Substitutions in a minibinder against adhesion G protein-coupled receptor E5

The target was the GAIN-B domain of human adhesion G protein-coupled receptor E5.

Target sequence: PFTYISPSNTELTLMIQERGDKNVTMGQSSARMKLNWAVAAGAEDPGPAVAGILSIQNMTTLLANASLNLHSKKQAELEEIYESSIRGVQLRRLSAVNSIFLSHNNTKELNSPILFAFSHLESSDGEAGRDPPAKDVMPGPRQELLCAFWKSDSDRGGHWATEGCQVLGSKNGSTTCQCSHLSSFAILMAHYDVE

Starting binder sequence: GRRSNEDGFQAELEDVEPVIIDGEPHLRRYVRDERTNREDDADSLLDGFSLEARRAIAADLLQ

Modelled complex:
């Protein structure tokens, strides 16, 4: 695979591979993914397919103040769990923003979900940004790790959403997500303000 | 920046490069079976970001 790391630690990984159905793992330190290559190539596409990961660590100012769109079903689940109304959600981004693509032309509804491992930023807790990062991130009360994707609004704004993704676990400084579509993803720590 | 070609798809380094064309950022892609007139798929890595952000990302990748 082709790999590149910029001076600002933006990471680009590309893989070009002939059609097949073997499992492929690709990525660099910010993000890795595991997929069956049949998902990337499509059953009817001849020739090679391309998969890509673009990881941007220094996107904070470009996506600052973004909100989370809680689907009504998710909000009802949280209100049942906490036995209270949700007043608001505070977000902290724990990972780079990780854009994923496949050359297959139907990536908005994948036939098989893809596994991602998204590494947590070393200074995600707002400290000096020195080693070592926290080994594991454990959500506290009314906190939840989310696999979120960036959903663009009609103007230059946007918001985070979680549909089609779920967290499978978090350890060793990363969070594993399983998603049924491709987007620009990040790991968020949500803190739910309750009444 | 650093580049590598670890396990040798012969076309990988020639198939994608970041470029700025007419002030618009692109991740130009060619595959072995010749370029078609369809959309550039690698550009979808930049989808959803503002033009300012896409230009900053492309400029960073060109270093």
């Amino acid at each position: 695979p082709f790999t590149y790391i910029s001076p600002s630690n933006t990471e680009l990984t590309l893989m070009i591979q002939e059609r097949g159905d073997k499992n492929v793992t690709m990525g660099q330190s910010s993000a890795r993914m595991k997929l069956n290559w049949a998902v990337a190539a499509g059953a009817e596409d001849p020739g090679p397919a391309v998969a890509g990961i673009l990881s941007i660590q220094n996107m904070t100012t470009l996506l600052a103040n973004a909100s989370l769109n809680l689907h009504s079903k998710k909000q009802a689940e949280l209100e049942e769990i906490y036995e209270s109304s949700i007043r608001g959600v505070q977000l902290r981004r724990l990972s780079a923003v990780n854009s994923i693509f496949l050359s297959h032309n139907n990536t908005k509804e994948l036939n098989s979900p893809i596994l991602f491992a998204f590494s947590h930023l070393e200074s995600s807790d707002g400290e000096a940004g020195r080693d070592p990062p926290a080994k594991d991130v454990m959500p506290g009360p009314r906190q939840e790790l989310l696999c979120a994707f960036w959903k663009s609004d009609s103007d230059r704004g946007g918001h985070w959403a979680t549909e089609g993704c779920q967290v499978l676990g978090s350890k060793n400084g990363s969070t594993t997500c399983q998603c049924s579509h491709l987007s620009s993803f990040a790991i968020l720590m949500a803190h739910y303000d309750v009444e | 920046g650093r580049r590598s070609n670890e396990d040798g798809f012969q076309a990988e380094l020639e198939d994608v490069e970041p470029v700025i064309i007419d002030g618009e950022p692109h991740l130009r892609r060619y595959v072995r079976d010749e370029r078609t007139n369809r959309e550039d798929d690698a550009d979808s890595l930049l989808d959803g970001f503002s033009l300012e952000a896409r230009r900053a990302i492309a400029a960073d990748l060109l270093q």

All structures and effects on binding described here were computed, and none was tested experimentally.

The starting binder served as the template for step 1, which combined R3K, L45N and A53E. There was no predicted gain, and the template stayed. The substitutions lay in the binder's first strand, fourth strand and helix, respectively, but neither design could be placed reliably on the target, so there were no trustworthy contacts to compare.

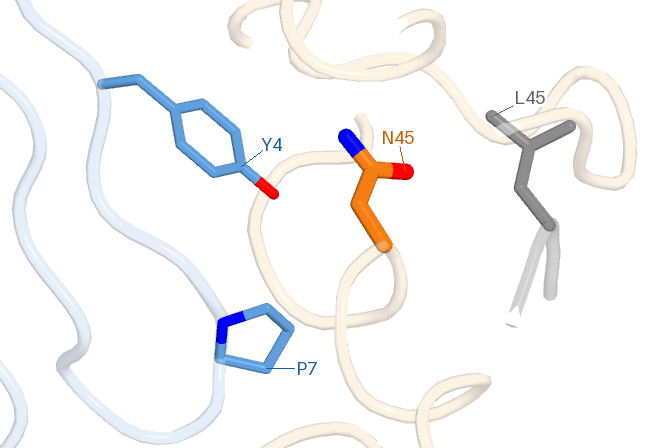
L45N near target Tyr4 and Pro7, with the old binder overlaid on the new pose, the old side chain in gray, the new one in orange and target residues in blue. Throughout, dashed lines are the polar contacts of just the one model drawn; the text goes by what most predictions agree on, which may be fewer bonds.

Step 2 made D41T and D43A in the fourth strand, and predicted binding remained just as poor. Removing two negative charges did not give the binder a definite position on the target, and both substitutions were dropped.

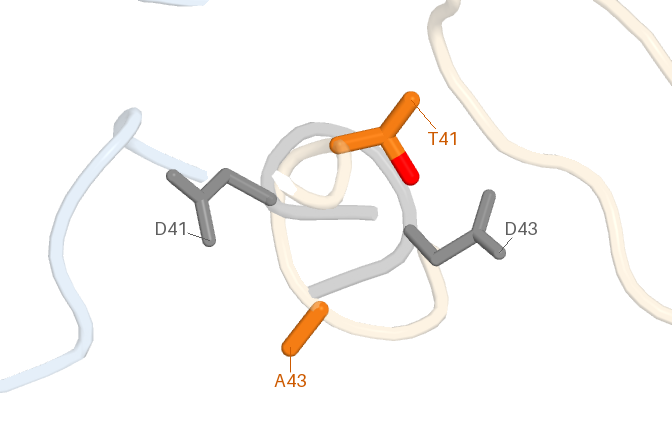
D41T and D43A, with the old binder overlaid on the new pose and no target residue near enough to draw.

In step 3, G1F, L61Y and Q63L brought neither a predicted gain nor a loss. They put aromatic or hydrophobic side chains at both ends of the chain and a tyrosine in the helix, yet the binding mode stayed uncertain.

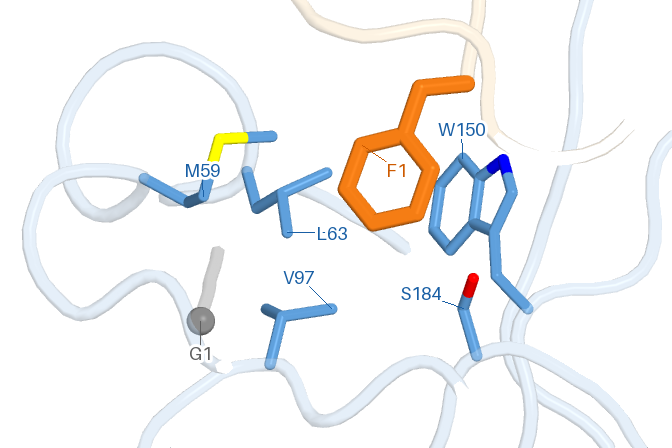
G1F near target Met59, Val97 and Trp150, with the old binder overlaid on the new pose.

G1S, F9S and L45I, in step 4, left the prediction unchanged. Two loop positions became serine and a fourth-strand leucine became its beta-branched isomer. Isoleucine generally suits strands, but no dependable interface emerged.

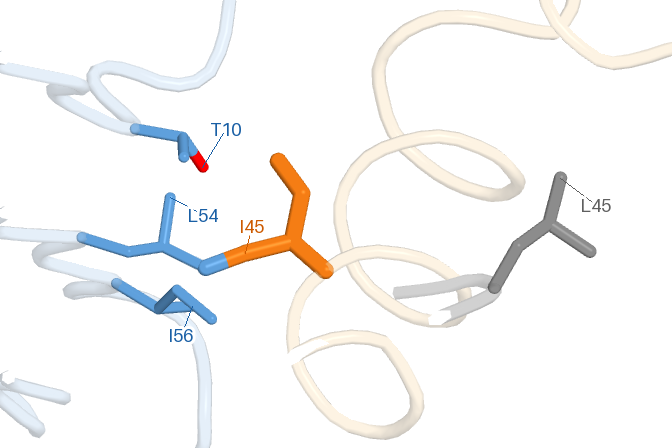
L45I beside target Thr10, Leu54 and Ile56, with the two binders superimposed in the new pose.

Step 5 paired E12F with L46E, for no predicted gain. The second strand traded a charge for an aromatic ring while a loop acquired a charge, and the binder's placement remained unresolved.

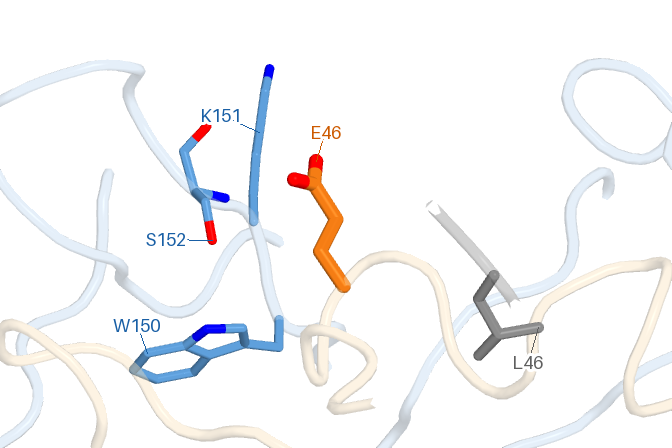
L46E beside target Trp150, Lys151 and Ser152, with the old binder overlaid on the new pose.

With R3M and F9Q, step 6 was predicted to bind as poorly as the template. The first strand lost a positive charge and a loop lost an aromatic ring, but neither new side chain could be assigned target partners with confidence.

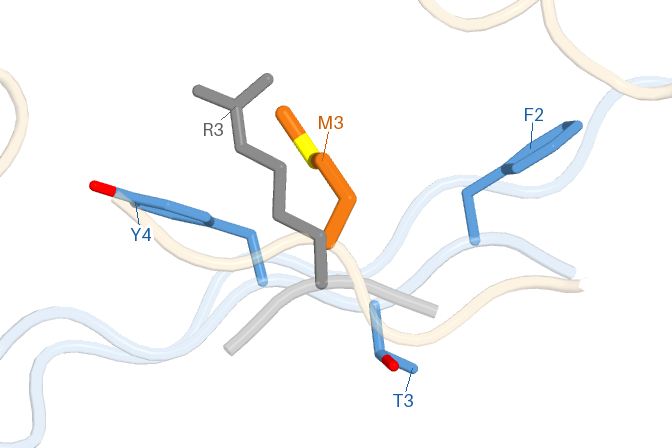
R3M alongside target Phe2, Thr3 and Tyr4.

Step 7 repeated L45I, now with A53Q, and made no difference to predicted binding. A longer, polar side chain in the helix accompanied the isoleucine this time, and the modeled complex was still unreliable.

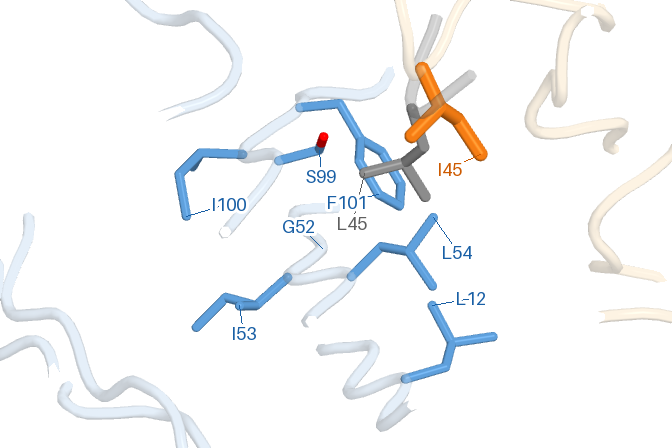
L45I among target Leu12, Leu54, Ser99 and Phe101.

A42E and E52T followed in step 8, without a predicted gain or loss. In effect, a negative charge moved from the helix to the fourth strand, which did not settle where the binder sat.

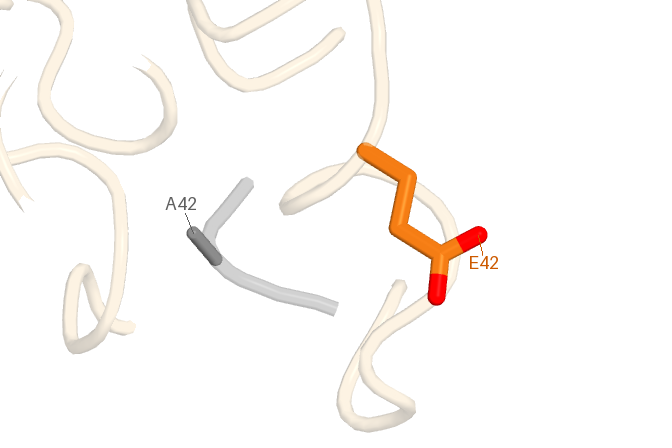
A42E, with the binders superimposed in the new pose and no target residue within drawing range.

Step 9 introduced R3F, F9V and L45F, and the prediction stayed equally poor. Aromatic rings can anchor an interface when they meet a complementary surface, but these, on the first and fourth strands, yielded no convincing fit.

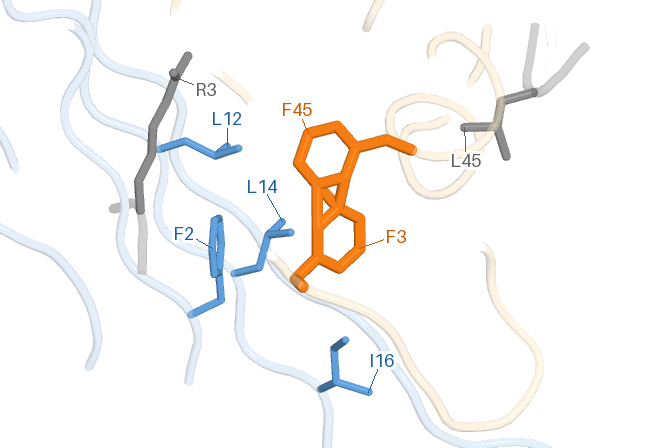
L45F and R3F with target Phe2, Leu12, Leu14 and Ile16, the old binder overlaid on the new pose.

In step 10, D33Y, R38N and D41N produced no predicted change. Neutralizing three charged positions in the third and fourth strands left the binding mode undefined, and the starting sequence was still the template.

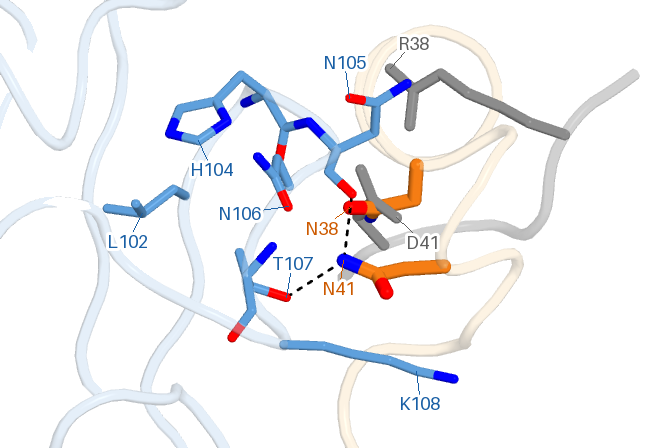
D41N and R38N near target Leu102, His104 and Lys108, with the old binder overlaid on the new pose.

Step 11 combined R29F and S44A, giving a large predicted gain and a new template. Where the old design had no reliable contacts, binder Phe29 in the third strand now rested against target Leu12 and Phe101, and binder Ala44 in the fourth strand also met target Phe101. Burying a charged arginine or a serine hydroxyl against such nonpolar side chains costs favorable interactions with water, so a phenyl ring and a methyl group probably suited this patch better. Because the substitutions came together, neither could be credited alone.

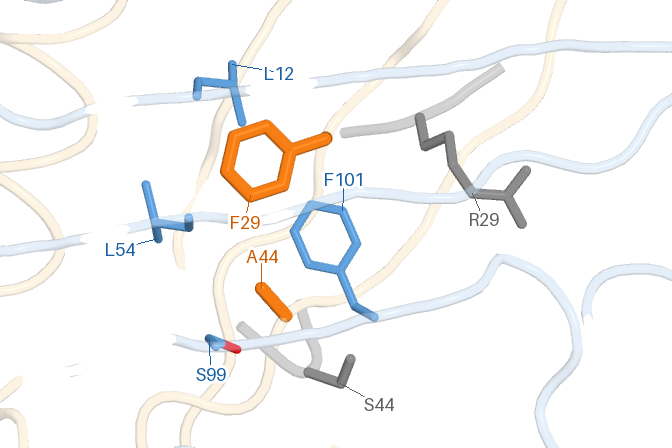
R29F and S44A with target Leu12, Leu54, Ser99 and Phe101.

Step 12 added L13Y and L45Q to that template, with about the same predicted binding, and neither was kept. In the second strand, binder Leu13 had contacted target Phe2 and Leu12, and the larger tyrosine also reached target Leu14. Binder Leu45 had only grazed target Ser184, whereas Gln45 used its backbone to hydrogen bond with target Ser99 and Ser184.

Elsewhere, binder Arg2 and Ser4 picked up contacts with target Phe2, and binder Phe9 with target Ile16. However, binder Glu24 lost its salt bridge to target Lys108, and binder Asp47 its hydrogen bonds to target Ser152. These changes may have canceled out, which is why new contacts have to be weighed against the whole interface.

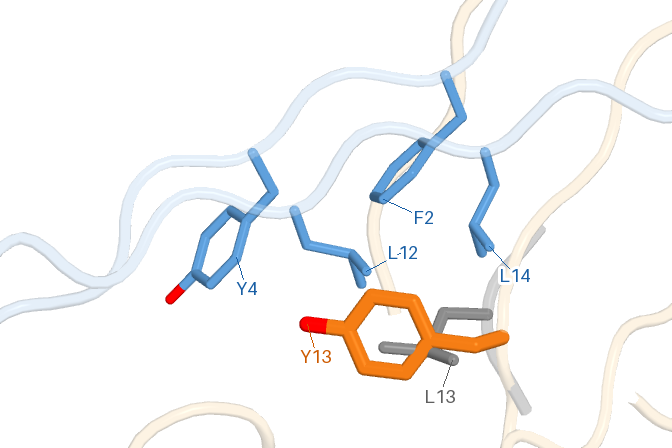
L13Y with target Phe2, Tyr4, Leu12 and Leu14.

A11I and D60E, in step 13, yielded a predicted gain and were carried forward. Binder Ala11 in the second strand had scarcely reached target Phe2 and Ile16, while isoleucine packed against both, plausibly filling a hydrophobic gap. In the helix, binder Asp60 had hydrogen bonded with target Ser6 and Ser8, including the latter's backbone. Glu60 gave up that backbone bond but retained both serine side chains as partners, added target Thr10, and bonded to target Tyr4 through its own backbone. Binder Leu61 also gained contact with target Leu12, while binder Gln63 lost contact with target Pro7. Either substitution, or both, could have supplied the gain.

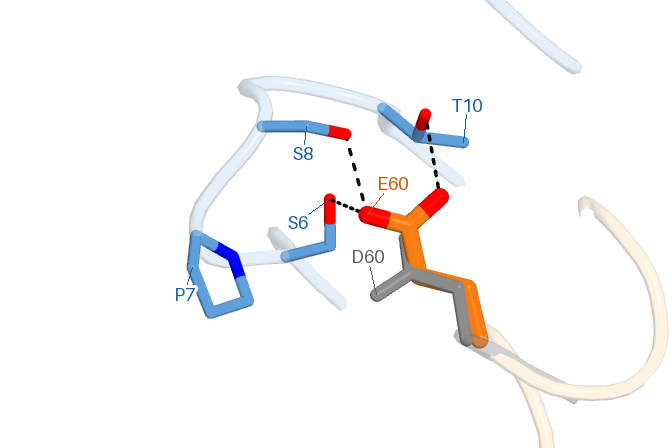
D60E with target Ser6, Pro7, Ser8 and Thr10.

Step 14 made F9S, D40L and the reversion E60D. The result was a slight predicted gain, and this design became the template. In the fourth strand, binder Asp40 had touched only target Val50, whereas leucine also reached target Ile16 and Pro48, a nonpolar group that probably suited it better than a carboxylate. Binder loop position 9 exchanged contact with target Gln17 for target Pro1. Binder Asp60 resumed its earlier hydrogen bonds, giving up those to target Tyr4 and Thr10, and binder Leu61 lost contact with target Leu12. The leucine's packing may have outweighed these losses, but no variant isolated it.

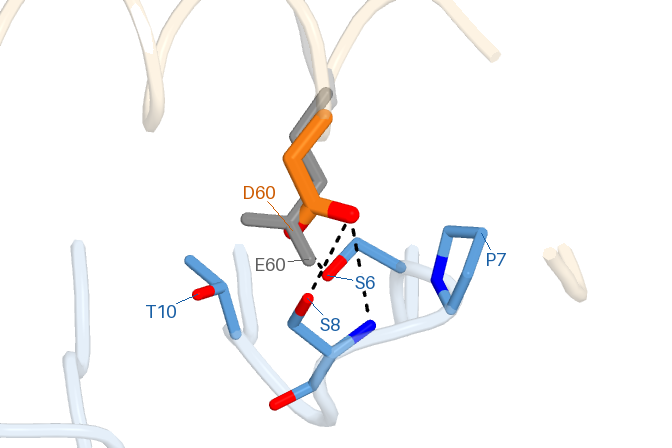
E60D with target Ser6, Pro7, Ser8 and Thr10.

The best design overall came from step 14. It carried F9S, A11I, R29F, D40L and S44A, with a confidently modeled interface and a large predicted gain over the start.

Final binder sequence: GRRSNEDGSQIELEDVEPVIIDGEPHLRFYVRDERTNRELDADALLDGFSLEARRAIAADLLQ

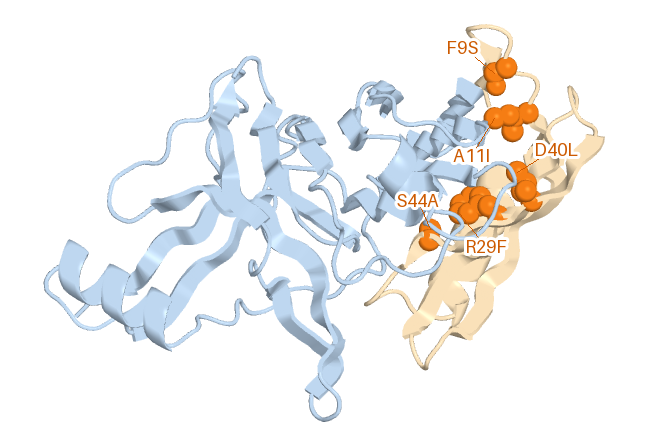
The whole final complex, with the target in pale blue, the binder in pale orange and side chains that differ from the start as orange spheres.

The predictions favored a binder whose strands presented a nonpolar face to the target's strands. The clearest support was for aromatic Phe29 together with small Ala44, which between them covered target Leu12 and Phe101. Branched hydrophobic side chains extended that face, though their individual contributions were not separated: binder Ile11 lay against target Phe2, Leu14, Met15 and Ile16, and binder Leu40 against target Ile16, Pro48 and Val50. Binder Leu13 and Ala42 filled out the surface, while binder Phe49, Ile57 and Leu61 met target Met59, Ile56 and Leu54, respectively.

Polar contacts accompanied this packing. Binder Arg2, Ser4 and Glu6 paired backbone to backbone with target Ile5, Thr3 and Pro1. Binder Asp47 hydrogen bonded with target Ser152, and either aspartate or glutamate at binder position 60 reached target Ser6 and Ser8.

On balance, the predictions favored keeping that strand pairing and those acidic contacts while avoiding charged or polar side chains at binder positions 29 and 44 and, more tentatively, 40. While the binder retained Arg29 and Ser44, none of the substitutions tried elsewhere, hydrophobic or polar, brought a predicted gain.